Tuning an antibody against a helicase-associated domain

The starting design is an antibody Fv modelled against a helicase-associated domain-containing protein from Streptomycetaceae. Its heavy chain sits against two helical stretches of the target and the loops leaving them, while its light chain lies farther along those loops.

Target sequence: MERARRRERARSSQWTTTWASNLAAARQYAERGGHLDVPRSHVETIDGTAHTLGIFIANQRARRAGLAPERVAELTALGMRWG

Starting design: VH: QVQLQESGPGLVKPSQTLSLTCTVSAYSTTGLYRDNWIRQHPGKGLEWIGYIRSSGSTNYNPSLKSRVTISRDTSKNQFSLKLSSVTAADTAVYYCARFELPSQTLSWGQGTTLTVSS VL: DIQMTQSPSSLSASVGDRVTITCRASQNIRRVLAWYQQKPGKVPKPLIYSADYLQSGVPSRFSGSGSGTDFTLTISSLQPEDVATYFCHQRYDGPSTFGAGTKLELK

Predicted complex (target, then binder):
């Protein structure tokens, strides 16, 4: 039970905060730099927490067709180049 | 659509501080913008002076950094340039310009001519 | 600092000619480059952003290309109203920088 609750909490945190936390990293990068042409190797740090933002951006660009419209809109608002 | 208008003196004496204000007449759609000062010397190209981000942080041209302060008053939709210790070399047309996301475009003011002369 | 080298500094061309203007960045700026048109006594007008995205309201004879360090603005068929000075502008990193400009005139 404790192991299952710990996995459920971690899994739930990952799903609800993974997109939100990656988007926050993207927003911080875009606010600082004015674009989302992020090198694949780039790591963005928010309050001491590292995000592999370059990989995140590359993955979303590669699978644009499968993204929910609201996720496409959120990245587009930050200056995402889709082509 | 964003509209920008520069205001300030047209003439400043050497060693004084130039002070310009830009009034912005529209809201940002995303809240992500940079408010720039850019100048153009007579017959020359464009020189970026600096900007203030929507977050309030600034970035300045290193060649001017020791003399430049950019600030804002968001309650008045204004941002300002102070350039200290001016010389004749600072004579130029000064533009304010807003860069926004997602459009990734600069919207330019009309420009204001500043002459530094005794 | 990222320096932008723009060439040529000036050129003359005839109506209907294909015109090519280039900018070279001193470092990889990926595609974070814009092109502006400035007519005498006027404010700069945006043409192209993100290397090859045409700004709304700009005629389709204008196009941009390139990534990394080498960028090109092309006018496919020059018109009389295209007489202007053209600037590239990088915003990738560090101080934002402009190219020195290309003055385009009619023959």
């Amino acid at each position: 039970m404790e192991r299952a609750r710990r996995r459920e909490r971690a899994r739930s945190s990952q799903w609800t905060t993974t997109w939100a936390s990656n988007l926050a990293a993207a927003r911080q990068y875009a606010e600082r730099g004015g674009h989302l042409d992020v090198p694949r190797s780039h790591v963005e740090t928010i309050d001491g927490t590292a995000h592999t933002l370059g990989i995140f951006i590359a993955n979303q660009r590669a699978r644009r067709a499968g993204l929910a419209p609201e996720r496409v809109a959120e990245l587009t608002a930050l200056g995402m180049r889709w082509g | 659509q964003v509209q920008l208008q520069e205001s300030g003196p047209g003439l400043v004496k050497p060693s004084q501080t130039l002070s310009l204000t830009c009034t912005v007449s529209a809201y940002s759609t995303t809240g992500l913008y940079r408010d720039n000062w850019i100048r153009q010397h007579p017959g020359k190209g464009l020189e970026w002076i600096g900007y203030i981000r929507s977050s309030g942080s600034t970035n300045y041209n290193p060649s001017l950094k020791s003399r430049v302060t950019i600030s804002r008053d968001t309650s008045k939709n204004q941002f300002s340039l102070k350039l200290s210790s001016v010389t004749a070399a600072d004579t130029a047309v000064y533009y304010c310009a807003r860069f926004e996301l997602p459009s990734q475009t600069l919207s330019w003011g009309q420009g204001t001519t500043l002459t530094v002369s005794s | 600092d990222i320096q932008m080298t723009q060439s040529p500094s000036s050129l003359s061309a005839s109506v209907g000619d294909r015109v090519t203007i280039t900018c070279r960045a001193s470092q990889n700026i990926r595609r974070v480059l814009a092109w502006y048109q400035q007519k005498p006594g006027k404010v700069p007008k945006p043409l192209i952003y993100s290397a090859d995205y045409l700004q709304s309201g700009v005629p389709s004879r204008f196009s941009g290309s390139g990534s990394g360090t080498d960028f090109t603005l092309t006018i496919s068929s020059l018109q009389p109203e295209d007489v202007a000075t053209y600037f590239c502008h990088q915003r990738y990193d560090g101080p934002s920088t402009f190219g020195a400009g290309t003055k385009l005139e009619l023959k």

Residues are numbered sequentially along each chain, not by an antibody scheme. All the interfaces are computer-generated models, and the effects on binding are predicted from them, not measured.

The first mutant is heavy-chain S55D + light-chain S50N. The serines hydrogen-bond to target Glu31 and Arg81, respectively. With these mutations, the design likely ranks below the running best, here the starting design. Asp55 loses hold of Glu31, plausibly through charge repulsion, and Asn50 keeps only the backbone bond to Arg81. Either could be responsible, and neither is kept.

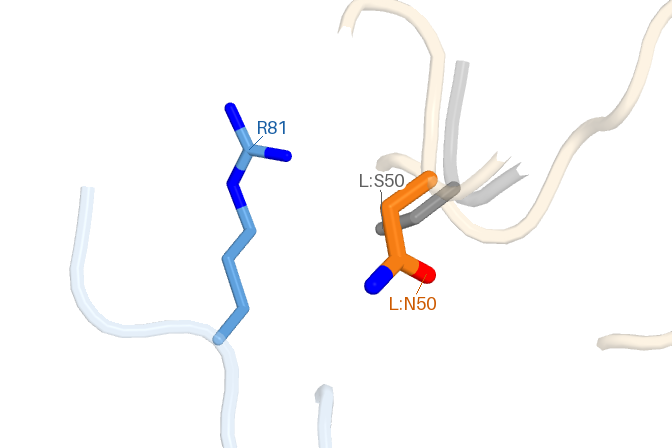
Light-chain S50N beside target Arg81, with the old side chain in gray, the new one in orange and the target in blue. Each close-up shows one of several predicted models, with close polar atoms joined by dashes; some don't hold up in repeat predictions, and the text doesn't count them.

Light-chain D52E lengthens an aspartate that forms a salt bridge with target Arg81. The mutation has a neutral predicted influence on binding and is set aside. The bridge disappears, as do the hydrogen bonds from light-chain Ser50 to Arg81, suggesting that these links contribute little overall.

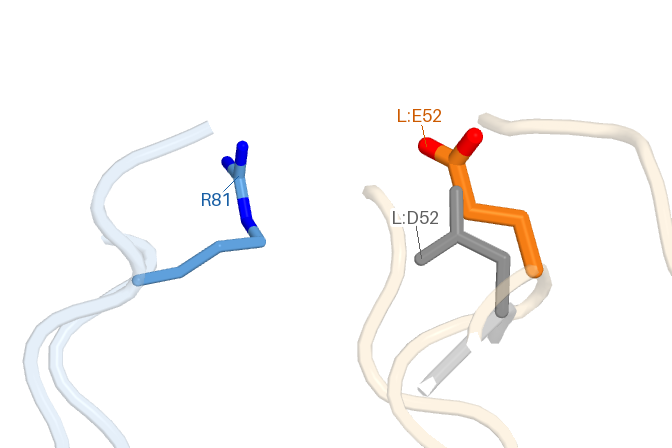
Light-chain D52E beside target Arg81.

Heavy-chain R34Q replaces an arginine that hydrogen-bonds to the backbone of target Arg32 and Gly33 and rests against the glycine. Calculations indicate that it favors complex formation, making this the running best. The glutamine only grazes target Glu31 through Gly34, so the contacts do not explain the gain.

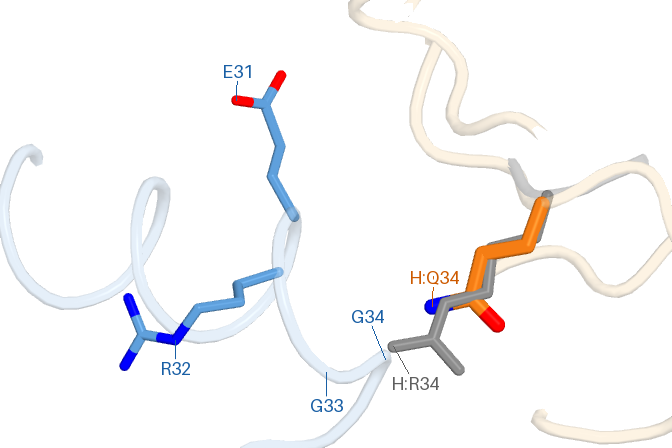
Heavy-chain R34Q with target Glu31, Arg32, Gly33 and Gly34.

Heavy-chain L32Y + F99L changes a leucine lying against target Arg27 and Glu31 and a phenylalanine against target Gly34. This mutant likely ranks above the running best, and both mutations carry forward. Tyr32 keeps the old contacts, hydrogen-bonds to Arg27 and reaches target Leu78, while Leu99 just brushes Gly34. Heavy-chain Gln104 now bonds to the Gly34 backbone and meets target His35. The pair may let the loops settle more snugly, but neither mutation can take the credit alone.

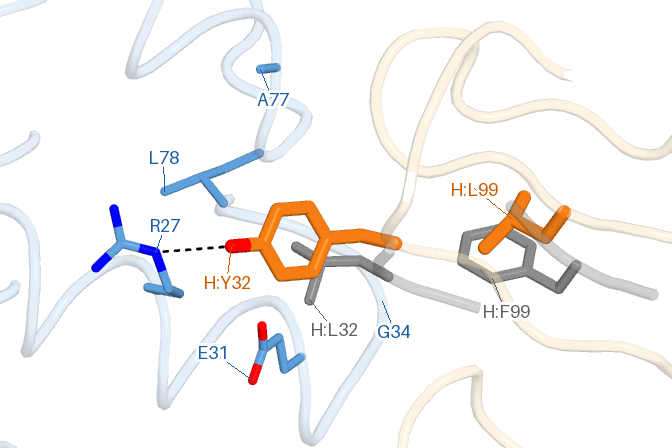
Heavy-chain L32Y + F99L with target Arg27, Glu31, Gly34, Ala77 and Leu78.

In heavy-chain R53K + light-chain Y53T, the outgoing arginine bonds to the backbone of target Glu31 and Arg32, and the tyrosine leans on target Arg81. The pair is predicted to disfavor binding and is dropped. Lysine retains only the Glu31 bond, threonine makes no lasting contact, and heavy-chain Gln104 slips off target His35. Arginine's broad tip may span neighboring backbone oxygens better than lysine's, though this mutant cannot separate the two changes.

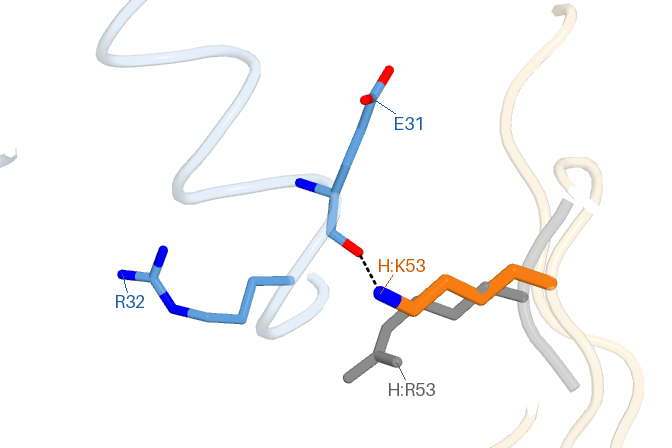
Heavy-chain R53K with target Glu31 and Arg32.

Heavy-chain P102S swaps out a proline resting on target Ala77. Calculations indicate that it favors complex formation, and it joins the running best. Serine still touches Ala77, and heavy-chain Thr30 and Tyr32 now do too. Removing the rigid proline ring may let the heavy chain fit more closely around this helix end.

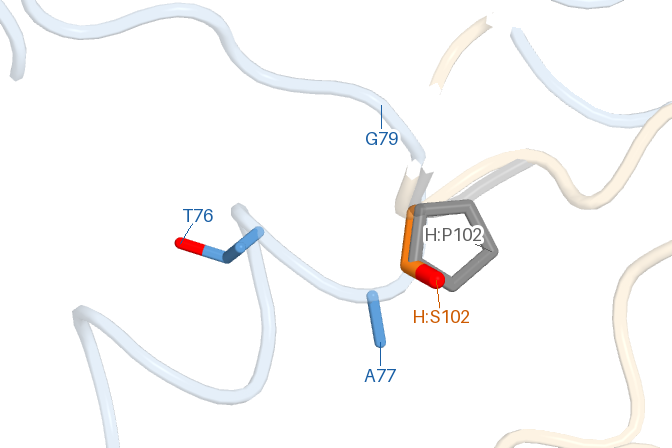
Heavy-chain P102S with target Thr76, Ala77 and Gly79.

Light-chain Y53P removes a tyrosine that lies against target Arg81 and, in the current model, bonds to the backbone of target Gly83. The mutant likely ranks alongside the running best, which stays unchanged. Proline has no consistent contact with the target, so the tyrosine's interactions appear dispensable.

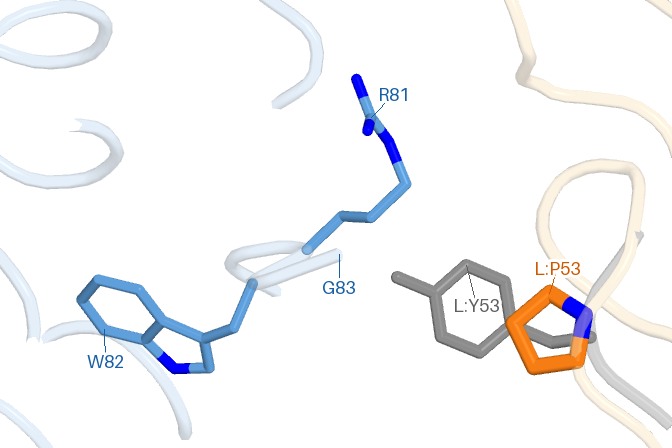
Light-chain Y53P with target Arg81, Trp82 and Gly83.

Heavy-chain Q104L replaces the glutamine that bonds to the target's Gly34 backbone and touches its His35 and Gly79. The mutation is expected to disfavor binding and is not kept. Leucine sits against target Gly79 and Arg81, and heavy-chain Tyr51 loses a bond to the target's Arg32 backbone. A hydrocarbon side chain cannot donate a hydrogen bond, which probably loosens the hold on the Gly34 loop.

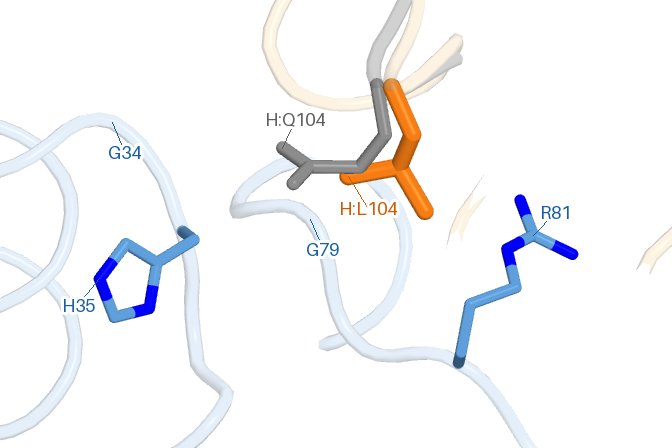
Heavy-chain Q104L with target Gly34, His35, Gly79 and Arg81.

Light-chain Y53E puts an acid in place of the tyrosine touching target Arg81 and Gly83. It is computed to be neutral toward complex formation, and the tyrosine stays. Glutamate finds no stable partner despite the nearby arginine, a reminder that opposite charges need not pair.

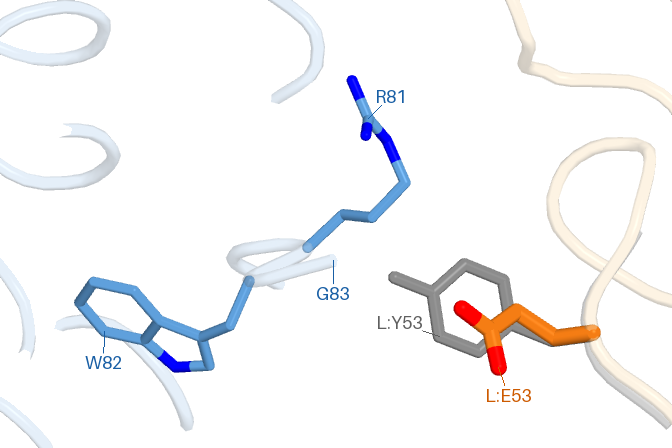
Light-chain Y53E with target Arg81, Trp82 and Gly83.

Light-chain R30S shortens an arginine that forms a salt bridge with the target's Asp37, bonds to its Val38 backbone and covers its Pro39. With serine, the design likely ranks level with the running best, which stands. Serine touches and hydrogen-bonds to Asp37, perhaps making up for the lost bridge.

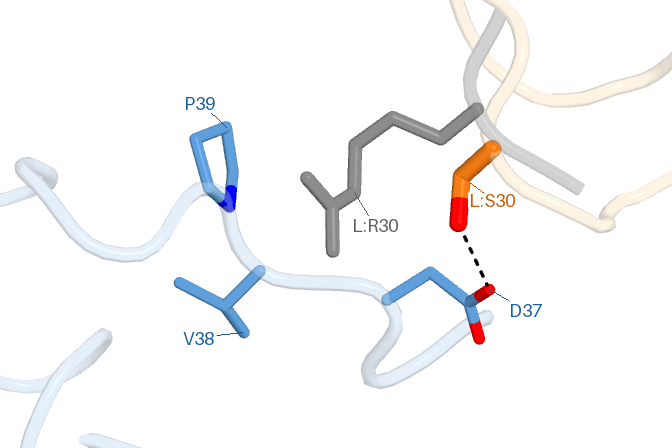
Light-chain R30S with target Asp37, Val38 and Pro39.

Heavy-chain Y32L reverts the tyrosine now spanning target Arg27, Glu31, Ala77 and Leu78. Its predicted influence on binding is neutral, and the tyrosine is retained. Leucine reaches only Arg27 and Glu31, while heavy-chain Thr30 and Leu101 lose touch with Ala77 and Leu78, respectively. The ring's extra reach seems unnecessary in this background, which cautions against crediting it for the earlier paired gain.

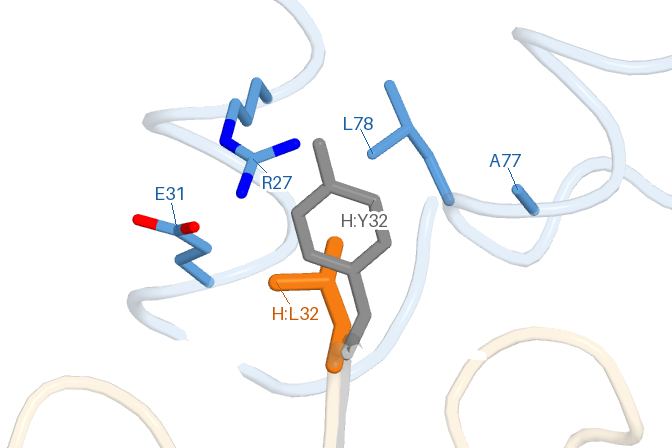
Heavy-chain Y32L with target Arg27, Glu31, Ala77 and Leu78.

Light-chain R30I makes a hydrophobic swap for the arginine engaging target Asp37, Val38 and Pro39. Calculations indicate little effect on complex formation, so the arginine remains. Isoleucine rests on Asp37 and Pro39, while light-chain Arg31 loses its backbone bond to Asp37. Together with the serine result, this suggests that position 30 needs neither a charge nor a side-chain hydrogen bond.

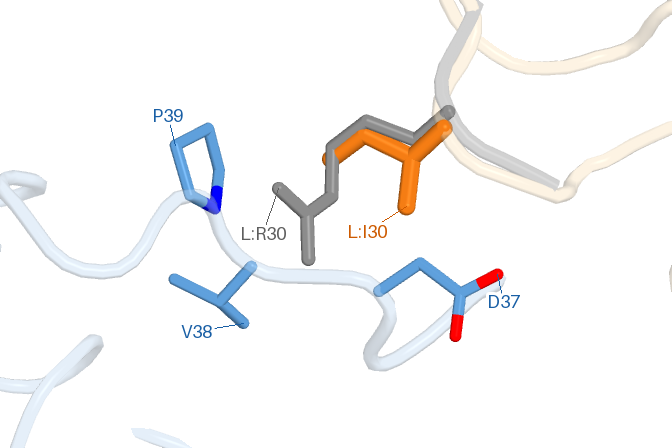
Light-chain R30I with target Asp37, Val38 and Pro39.

Light-chain Y53K brings a positive charge to where tyrosine meets target Arg81 and Gly83. The mutant likely ranks alongside the running best and is not adopted. Lysine bonds to the backbone of target Trp82, and light-chain Arg30 ends up near the like-charged Arg81. With proline, glutamate and lysine all tolerated, the earlier R53K + Y53T setback more plausibly traces to the heavy chain.

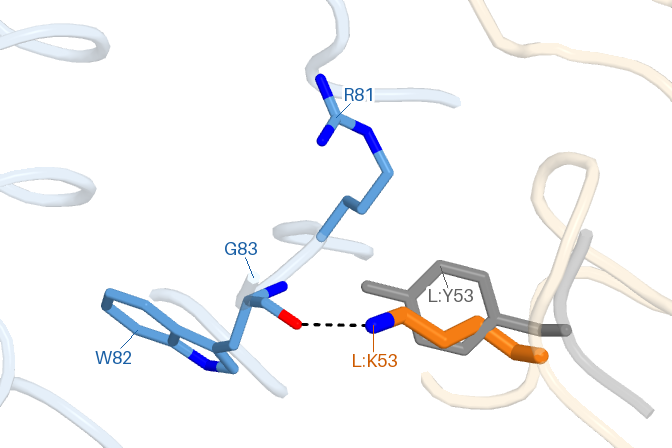
Light-chain Y53K with target Arg81, Trp82 and Gly83.

Heavy-chain S102T + Q104E alters the serine on target Ala77 and the glutamine contacting target Gly34, His35 and Gly79. The pair is predicted to disfavor binding strongly and is discarded. Threonine still meets Ala77, but glutamate trades the glutamine's contacts for a salt bridge with target Arg81. Like leucine, it cannot donate a side-chain hydrogen bond to Gly34, a plausible cause, although threonine's added bulk may also matter.

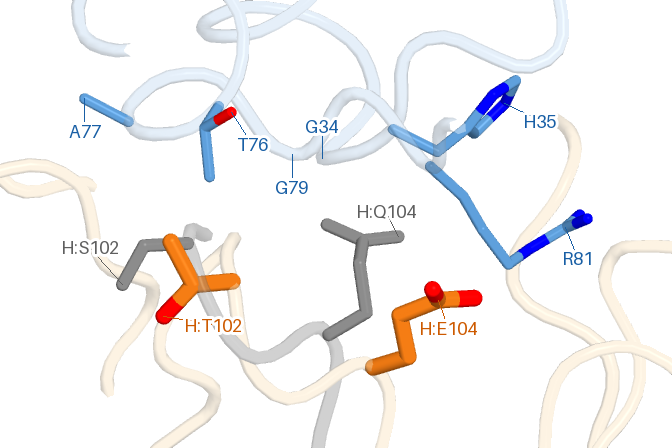
Heavy-chain S102T + Q104E with target Gly34, His35, Ala77, Gly79 and Arg81.

Heavy-chain T30Q replaces a threonine that touches target Ala77. It is computed to be neutral toward complex formation and is left out. Glutamine makes no persistent contact, and heavy-chain Tyr32 also leaves Ala77, so those two contacts appear to count for little.

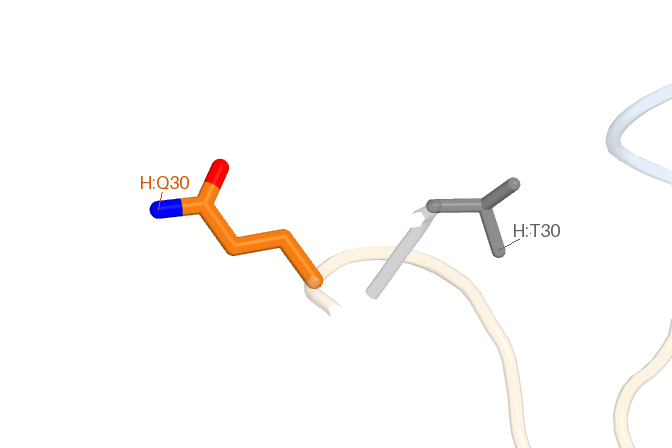
Heavy-chain T30Q, with the old binder overlaid on the new pose and no target residue near enough to draw.

The best design overall carries heavy-chain L32Y + R34Q + F99L + P102S and an unchanged light chain. Its predicted binding ranks far above that of the start, and its interface is modelled with confidence.

Final design: VH: QVQLQESGPGLVKPSQTLSLTCTVSAYSTTGYYQDNWIRQHPGKGLEWIGYIRSSGSTNYNPSLKSRVTISRDTSKNQFSLKLSSVTAADTAVYYCARLELSSQTLSWGQGTTLTVSS VL: DIQMTQSPSSLSASVGDRVTITCRASQNIRRVLAWYQQKPGKVPKPLIYSADYLQSGVPSRFSGSGSGTDFTLTISSLQPEDVATYFCHQRYDGPSTFGAGTKLELK

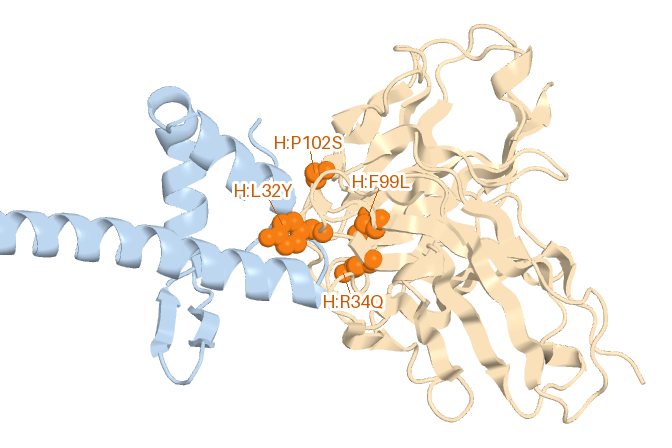
The final complex, with the target in pale blue, the binder in pale orange and side chains that differ from the start as orange spheres.

The predictions favor a binder that hydrogen-bonds to the target's backbone from Glu31 to Gly34. The clearest preference is for a neutral donor, glutamine, at heavy-chain 104, with less direct support for arginine at heavy-chain 53. They also favor glutamine over arginine at heavy-chain 34 and serine over proline at heavy-chain 102, beside target Ala77. Heavy-chain Leu101 and either tyrosine or leucine at heavy-chain 32 cover the helices, while light-chain Val32, Arg91 and Tyr92 line the target's Gly34 to Asp37 loop, though of these only heavy-chain 32 was varied.

Light-chain 30 and 53 accept very different side chains, and salt bridges to target Arg81 show no clear predicted benefit. The main thing to avoid is giving up the hydrogen-bond donor at heavy-chain 104. More tentatively, since the evidence comes from paired mutations, the predictions argue against shortening heavy-chain Arg53 or placing an acid at heavy-chain 55, next to target Glu31.